A phenylalanine sits exposed on a helix near the start of this target, its ring open to whatever comes near. A binder that settles here has to cover that ring, and also deal with the cysteine, glutamines and glycines around it and a neighboring strand that carries a lysine. The target is dihydroneopterin aldolase, and the binder is a three-helix miniprotein of 80 residues. Every structure and every outcome below is computed; none is measured.

Target sequence: MATDAQQACFEAGIKFGSLYHQFAGTPVSPSSARSLEAAMAEAIENQPHCEAVEVTVHDDRVADAIDHENGYTELTGSLMDVRMRIAYEGVTVRTRMELEDGYPLMKLVEVVDGGRPGSGDADSSPDADSSPDADSSPDADSSPDADSSPDADPNA

Starting binder sequence: MSEEERQKAFLEKMKKEMKEMFEELLKFLKKNGASNEEVWKLLFEIFLNFIARHIEEFDFEELEELFELFIELLEEALEN

Backbone model:
Amino acid sequence: MATDAQQACFEAGIKFGSLYHQFAGTPVSPSSARSLEAAMAEAIENQPHCEAVEVTVHDDRVADAIDHENGYTELTGSLMDVRMRIAYEGVTVRTRMELEDGYPLMKLVEVVDGGRPGSGDADSSPDADSSPDADSSPDADSSPDADSSPDADPNA
Amino acid sequence: MSEEERQKAFLEKMKKEMKEMFEELLKFLKKNGASNEEVWKLLFEIFLNFIARHIEEFDFEELEELFELFIELLEEALEN
């Protein structure tokens, strides 16, 4: 049975997936990036358990991706960083998605159960929980099927 | 085969692939001396990125089935 902390992390994954699939392919230019950031954040913050979303579209990467025949490119995960704060049953989860080795990877930055009185003292022991230097490791290329399931069956 | 049967088969295939991938990763992590904390965090991050990539391929109940399987695998891994 999932703990509240585990459930909160699952909510964070759902929110990241929703953000990506709702906005990937959206036209973006350096001049429209700030408005797009705000629209993405507001859209996801409306979902349950989502307290805050911060989207940063990197203008230099957008400029590099712009087709010289057009003044815009299509938004992808590689053009942005995303930070989220999720609150579920007194657990706060902070996540960050950023480009690592050509992949936009989400990391669990912090999981804090500060709203559960009586579950024991909040042992914030630094026993390497949520260490920010826990990089995704080289095999966290999210496995070889992260680039796409080659049999991603469209009949879902 | 009906579309419902095809989707169930697809879900079961993904469950099997997920289980095999996590069992291999767990063997690697334990061979390299990873603590339980390092194991749960890395496995969870990989699972969440998997969910995010596949969110449109499954409905919410199917995603919950994948999550329940993941939690069972994680609990077994941390108890040993």

The exposed ring is the target's Phe10. In the starting model, three binder residues touch it: Phe47 from helix 2, and Phe60 and Phe67 from helix 3. Helix 2 also reaches the target's Cys9, Gly13, Met106, Lys107 and Leu108, while helix 3 runs toward the target's first residues. This starting design is the first baseline. Each variant is compared with the baseline of its moment and replaces it only if it is predicted to bind better.

Problem: The first variant carries E45K/E75Y. Binder Glu45, on helix 2, lies against the target's Lys107 and Leu108 and hydrogen-bonds to the backbone of Leu108. Binder Glu75, on helix 3, hydrogen-bonds to the backbone of the target's Met1. What happens when one acid becomes a base and the other an aromatic?

Solution: Predicted binding is far weaker, and the baseline stays. The model no longer places the binder reliably, so there are no new contacts to read. A likely contributor is charge, since Lys45 would put a positive group near the target's positive Lys107. The two mutations come together, so their shares can't be separated.

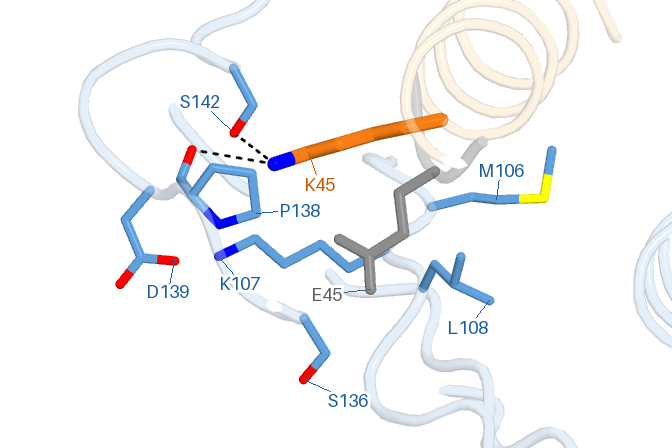
E45K on the binder, with the old side chain in gray, the new one in orange and target residues, including Met106, Lys107 and Leu108, in blue. These views use one predicted model apiece and draw its polar contacts as dashes; the text counts only contacts that most of the models share.

Problem: The next variant has L25D/I55F/N80Q. Binder Leu25 (helix 1) and Asn80 (the C-terminal end) have no steady contact with the target. Binder Ile55, on helix 2, touches the target's Ile14, Gly17 and His21. Does a larger, aromatic side chain fit there?

Solution: Computed binding goes up, and all three mutations are carried into the new baseline. Phe55 keeps the three old contacts and adds the target's Ser18, while binder Lys41 now also lies along Leu108. The larger ring probably covers more of this helix surface. Asp25 and Gln80 still touch nothing steadily, though their effect isn't tested separately.

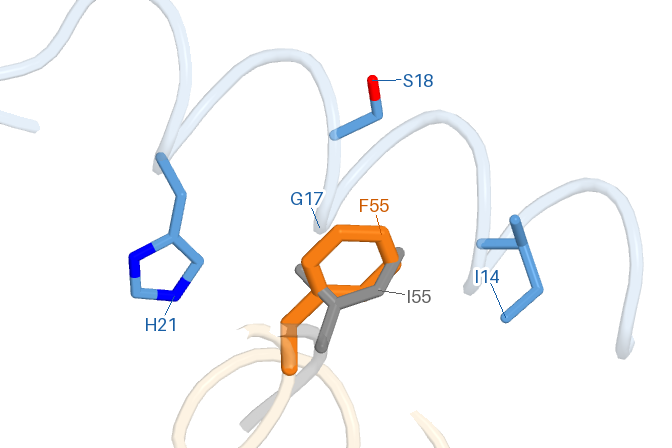
I55F on the binder, the old binder laid onto the new pose, with the target's Ile14, Gly17, Ser18 and His21.

Problem: Now K41Q/F60H/E75Q. Binder Lys41 hydrogen-bonds to the backbone of the target's Leu108 and lies along its side chain. Binder Phe60 rests on the target's Phe10 and Ile14, and binder Glu75 only grazes Met1. Can three more polar or neutral side chains do the same work?

Solution: Predicted affinity falls, so the baseline is unchanged. Gln41 keeps its hydrogen bond but loses the side-chain contact, and His60 has no steady contact at all. Gln75 does gain a hydrogen bond to the backbone of Met1. The lost greasy contact probably outweighs that gain, but the trio can't be untangled.

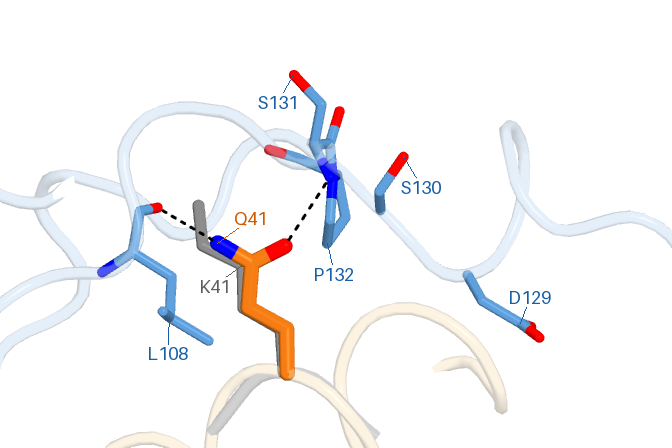
K41Q on the binder, the old binder laid onto the new pose, with the target's Leu108, Asp129, Ser130, Ser131 and Pro132.

Problem: Consider R53K/H54N/E64K. Binder Arg53 makes only marginal contact with the target's His21 and Tyr103, and His54 makes none that lasts. Binder Glu64, on helix 3, lies against the target's Phe10. What does the calculation make of a lysine at 64?

Solution: The variant is disfavored by the calculation, and the baseline holds. Lys53 and Asn54 have no steady contact, and Lys64 merely brushes Phe10. The weakened contact at Phe10 fits the result, though it may not be the whole cause.

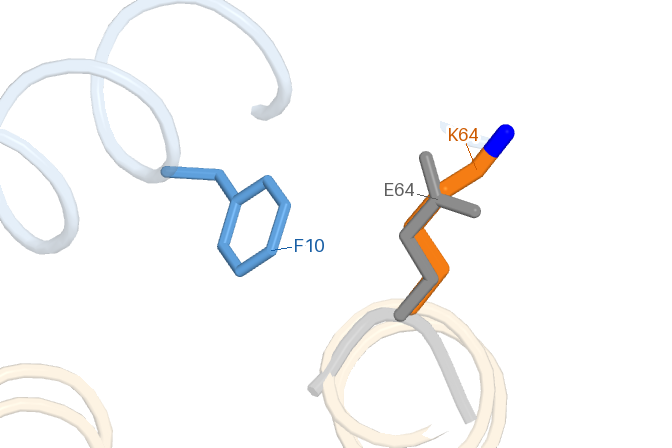
E64K on the binder, with the target's Phe10.

Problem: The next variant is E17R/F44M. Binder Glu17, on helix 1, has no steady target contact. Binder Phe44, on helix 2, touches the target's Gln6, Cys9 and Leu108. Does giving up an aromatic ring here cost anything?

Solution: Predicted binding is stronger, and both mutations join the baseline. Met44 touches the same three target residues, and Arg17 remains out of contact. Methionine is also nonpolar, which may explain why the contacts survive, but they don't show where the gain comes from.

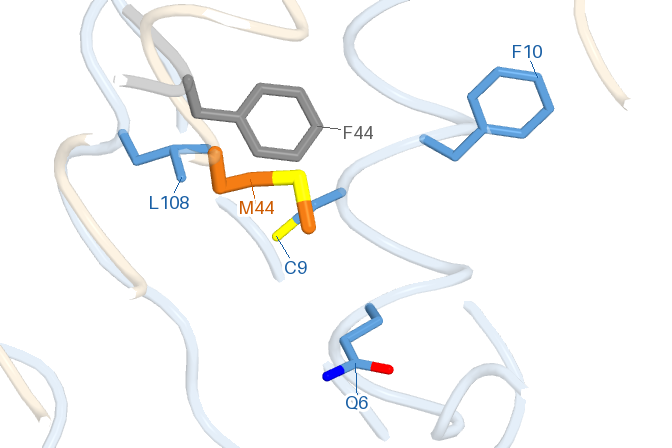
F44M on the binder, with the target's Gln6, Cys9, Phe10 and Leu108.

Problem: Would methionine serve as well on helix 3? This variant has F67M/E75Y. Binder Phe67 spans the target's Ala2, Gln6, Gln7 and Phe10, and binder Glu75 grazes Met1.

Solution: Computed binding goes down sharply, and the baseline is kept. Met67 holds on to Gln6 and Phe10 but loses Ala2 and Gln7, while Tyr75 grazes Met1 much as the glutamate did. The missing aromatic ring at 67 is a plausible cause, although E75Y may share the blame.

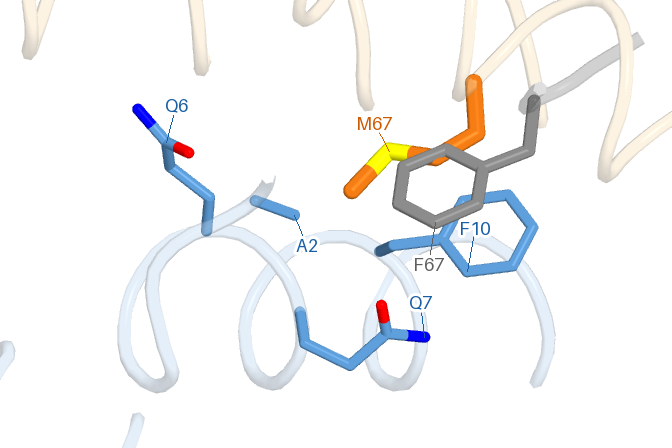
F67M on the binder, with the target's Ala2, Gln6, Gln7 and Phe10.

Problem: Here the mutations are L63I/E64F, neighbors on helix 3. Binder Leu63 touches the target's Ile14, and binder Glu64 touches Phe10. Would a phenylalanine at 64 add useful cover?

Solution: Predicted affinity drops a long way, and the baseline stands. Phe64 does touch both Phe10 and Ile14, but Ile63 only grazes His21. Binder Phe55 also moves, losing Ile14, Ser18 and His21 and gaining Phe16 and Tyr20. The bulk of the new ring may disturb contacts that were already settled.

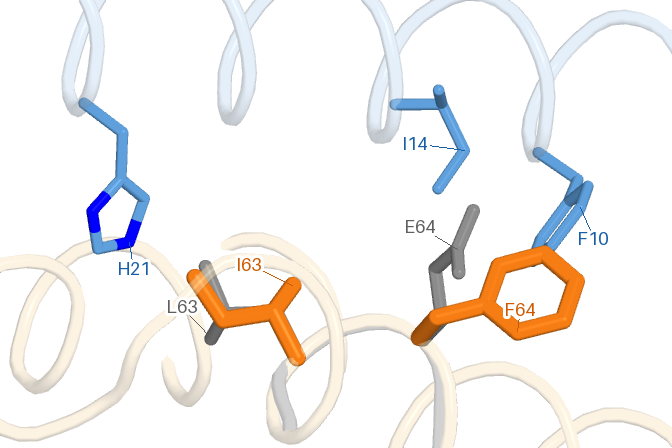
E64F/L63I on the binder, the old binder laid onto the new pose, with the target's Phe10, Ile14 and His21.

Problem: Three aromatic positions change at once in F47I/F60H/F67Y. Binder Phe47 rests on the target's Phe10 and Phe60 on Ile14, while Phe67 touches Ala2, Gln6, Gln7 and Phe10. How much does this rearrangement matter?

Solution: Hardly at all: predicted binding is about level, and the baseline isn't replaced. Ile47 loses its contact, but His60 now meets Phe10. Tyr67 stays on Gln6 and Phe10 and hydrogen-bonds to the backbone of Gln6. Elsewhere some contacts appear and others vanish, so gains and losses may roughly cancel.

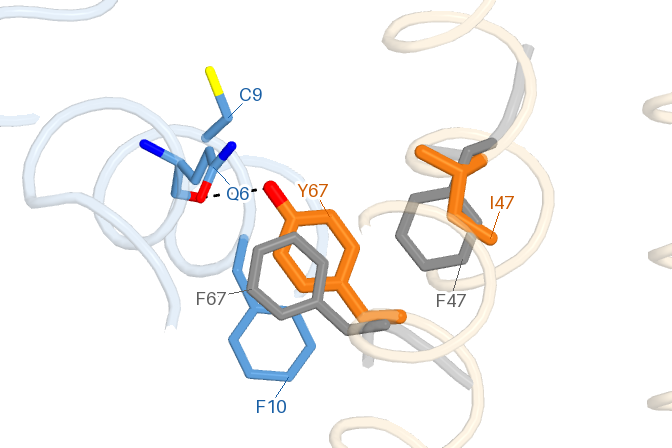
F67Y/F47I on the binder, the old binder laid onto the new pose, with the target's Gln6, Cys9 and Phe10.

Problem: Back to helix 2, with E37H/E45W/N49T. Binder Glu37 has no steady contact. Glu45 holds the target's Lys107 and Leu108 as before, and binder Asn49 touches Met106 and hydrogen-bonds to its backbone. Can a large aromatic and a small threonine take over?

Solution: This variant is strongly disfavored by the calculation, so the baseline remains. No reliable placement comes out of the model, which leaves no new contacts to compare. Trp45 lacks the negative charge that suits Lys107, a likely part of the problem, but N49T and E37H aren't isolated.

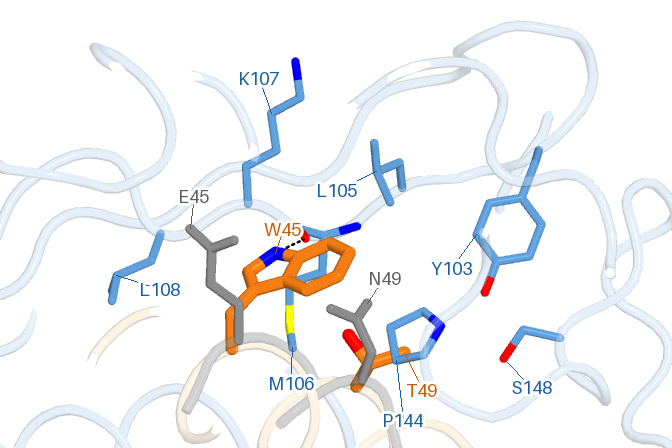
E45W/N49T on the binder, with target residues including Tyr103, Met106, Lys107 and Leu108.

Problem: Take E4A/A52V/E56G. Binder Glu4, on helix 1, has no steady contact. Binder Ala52 uses its own backbone to hydrogen-bond to the target's His21, and binder Glu56 also lies against His21. What follows when 52 grows and 56 shrinks?

Solution: Predicted binding is stronger, and all three mutations enter the baseline. Val52 now touches the target's Phe16, Gly17 and Met97, while Gly56 only grazes His21 and Ala4 stays clear of the target. The extra nonpolar surface at 52 probably helps, though the mutations aren't tested apart.

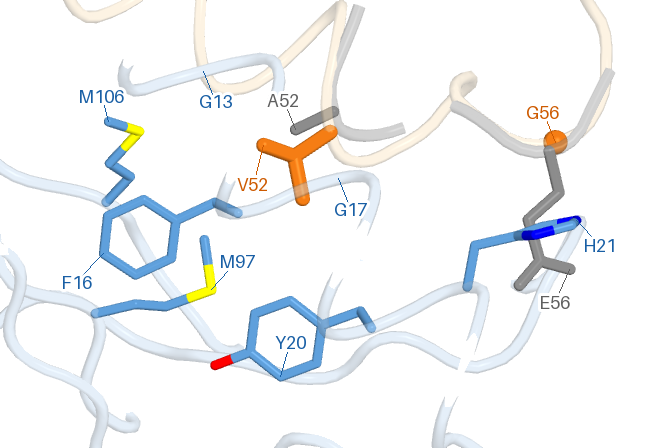
A52V/E56G on the binder, with target residues including Phe16, Gly17, His21 and Met97.

Problem: Position 45 returns in E45Y/L63I. Binder Glu45 still touches Lys107 and Leu108 and hydrogen-bonds to the latter's backbone, and binder Leu63 sits on the target's Ile14. Is a tyrosine a fair exchange for the acid?

Solution: Predicted affinity falls, and the baseline is retained. Tyr45 keeps Lys107 but loses both contacts with Leu108, and Ile63 shifts to Phe10. Binder Met44, Val52 and Phe60 each lose a contact too. Losing the charge opposite Lys107 is a reasonable suspect, with L63I as a possible accomplice.

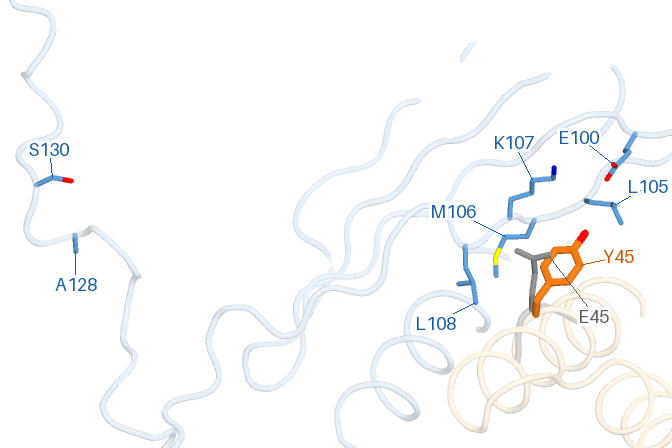
E45Y on the binder, with target residues including Met106, Lys107 and Leu108.

Problem: Suppose the acid becomes histidine instead, in E45H/E57N/I71Q. Binder Glu57 has no steady contact, and binder Ile71, on helix 3, touches the target's Ala2 and Gln6.

Solution: Computed binding goes down by a large margin, leaving the baseline as it is. His45 keeps only Lys107, Asn57 touches nothing steadily, and Gln71 keeps Ala2 but not Gln6. A polar side chain at 71 may suit the contact with Ala2 poorly, and the acid at 45 is missing again. Which matters more is unknown.

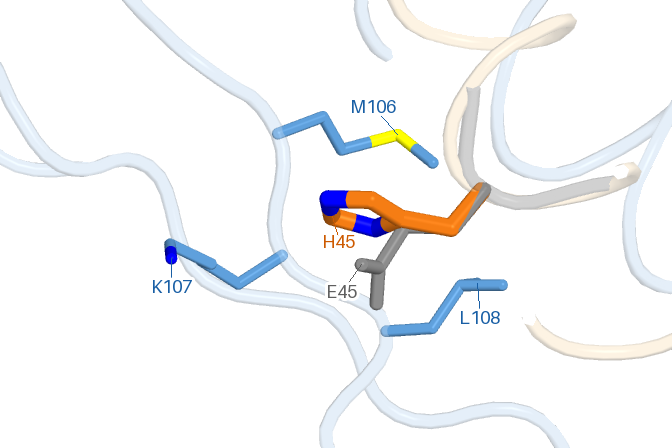
E45H on the binder, the old binder laid onto the new pose, with the target's Met106, Lys107 and Leu108.

Problem: How much does helix 1 contribute? The variant F28L/L29M/I46V changes binder Phe28, which touches the target's Ser137, and Leu29, which touches Pro138. Binder Ile46, on helix 2, has no steady contact.

Solution: Predicted binding is essentially unchanged, and the baseline is kept. None of the three new side chains holds a steady contact. The touches on Ser137 and Pro138 therefore seem to add little, at least in this combination.

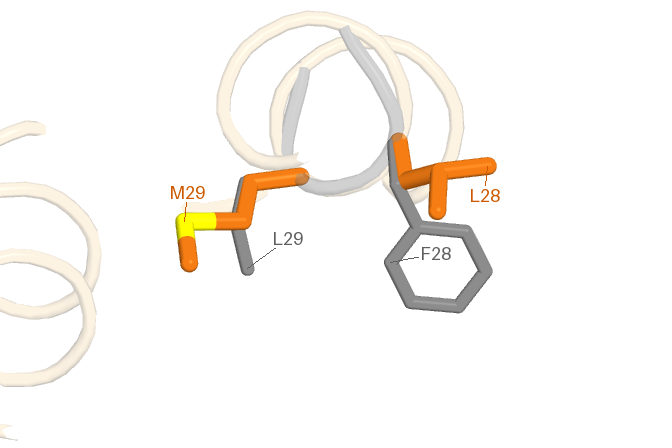
F28L/L29M on the binder, the old binder laid onto the new pose, with no target residue close enough to be drawn.

Problem: Next comes F47Y/I71M. Binder Phe47 rests on the target's Phe10, and Ile71 on Ala2 and Gln6. Both replacements are close in size to the originals. Is that enough?

Solution: The calculation disfavors the pair heavily, and the baseline stays. Tyr47 has no steady contact, Met71 keeps Gln6 but loses Ala2, and contacts by binder Val52 and Phe67 thin out. These losses point the right way but don't fully explain so large a drop, since F47I also lost Phe10 in a variant that came out level.

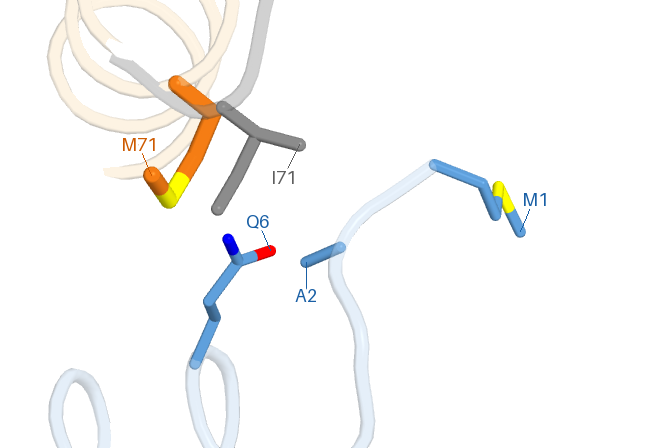
I71M on the binder, with the target's Met1, Ala2 and Gln6.

Problem: F28L reappears, now beside F67L. Binder Phe28 touches Ser137, and binder Phe67 currently touches the target's Ala2, Gln7 and Phe10. Can leucine replace both rings?

Solution: Predicted binding is far weaker, and the baseline is unchanged. Leu28 has no steady contact, and Leu67 keeps only Phe10. F28L was also part of a variant that came out level, so suspicion falls on 67, where a smaller side chain without a ring covers less.

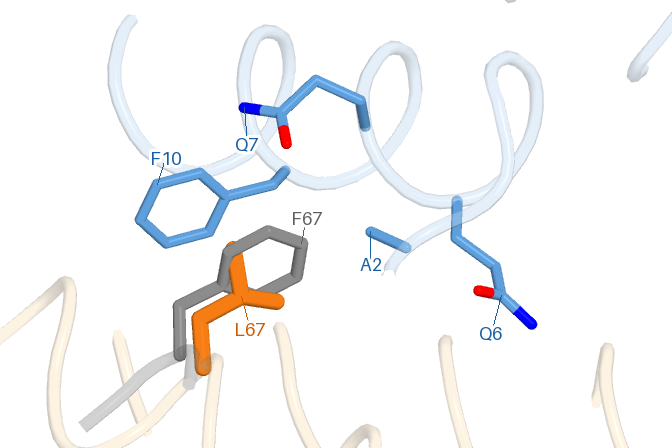
F67L on the binder, with the target's Ala2, Gln6, Gln7 and Phe10.

Problem: One more look at this position, with F67V/L74N. Binder Phe67 has the same three contacts, and binder Leu74 just grazes Gln6. What does a still smaller side chain do?

Solution: Predicted affinity falls steeply, and the baseline survives. Val67 reaches only Phe10, and Asn74 grazes Gln6 as the leucine did. Binder Phe60 and Glu64 lose their hold on Phe10, while Met44 and Leu48 move onto it. Lost size and aromaticity at 67 are again the likely cause, with L74N not ruled out.

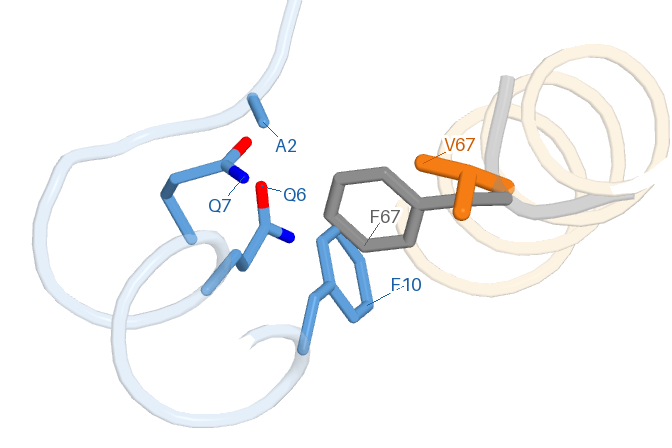
F67V on the binder, with the target's Ala2, Gln6, Gln7 and Phe10.

The best design overall is therefore the baseline set by E4A/A52V/E56G, which also carries L25D/I55F/N80Q and E17R/F44M. Its predicted binding is far stronger than that of the starting design.

Final binder sequence: MSEAERQKAFLEKMKKRMKEMFEEDLKFLKKNGASNEEVWKLLMEIFLNFIVRHFGEFDFEELEELFELFIELLEEALEQ

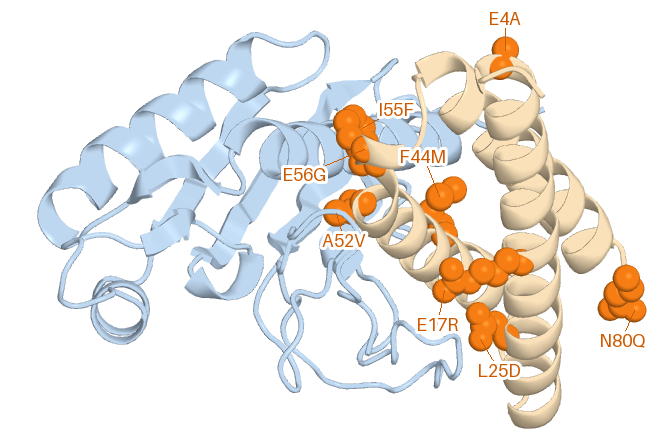
The whole final complex, with the target in pale blue, the binder in pale orange and the side chains that differ from the start as orange spheres.

What does this target want from a binder? Around the target's Phe10, the predictions favor an aromatic at binder position 67. Methionine, leucine and valine all appear in much weaker variants, while tyrosine appears in one that holds level. Positions 47 and 60 also cover this area, but their evidence is mixed, so their exact side chains are less certain.

Beside the target's Lys107 and Leu108, the predictions favor glutamate at 45. Lysine, tryptophan, tyrosine and histidine all come with losses, though always alongside other mutations. Along the target's helix from Ile14 to His21, they favor nonpolar bulk: phenylalanine at 55 and valine at 52. Methionine at 44 suits the patch formed by Gln6, Cys9 and Leu108.

On helix 3, keeping leucine at 63, glutamate at 64 and isoleucine at 71 looks prudent, because every variant that changes them is predicted to be weaker, even if none isolates them. The same caution applies to asparagine at 49 and glutamate at 75. The things to avoid are a positive charge facing Lys107, a shrunken side chain at 67 and extra bulk at 64. Positions 28 and 29 seem freer to vary. A new contact is no guarantee of a gain: what the predictions favor is added cover that leaves the neighboring contacts in place.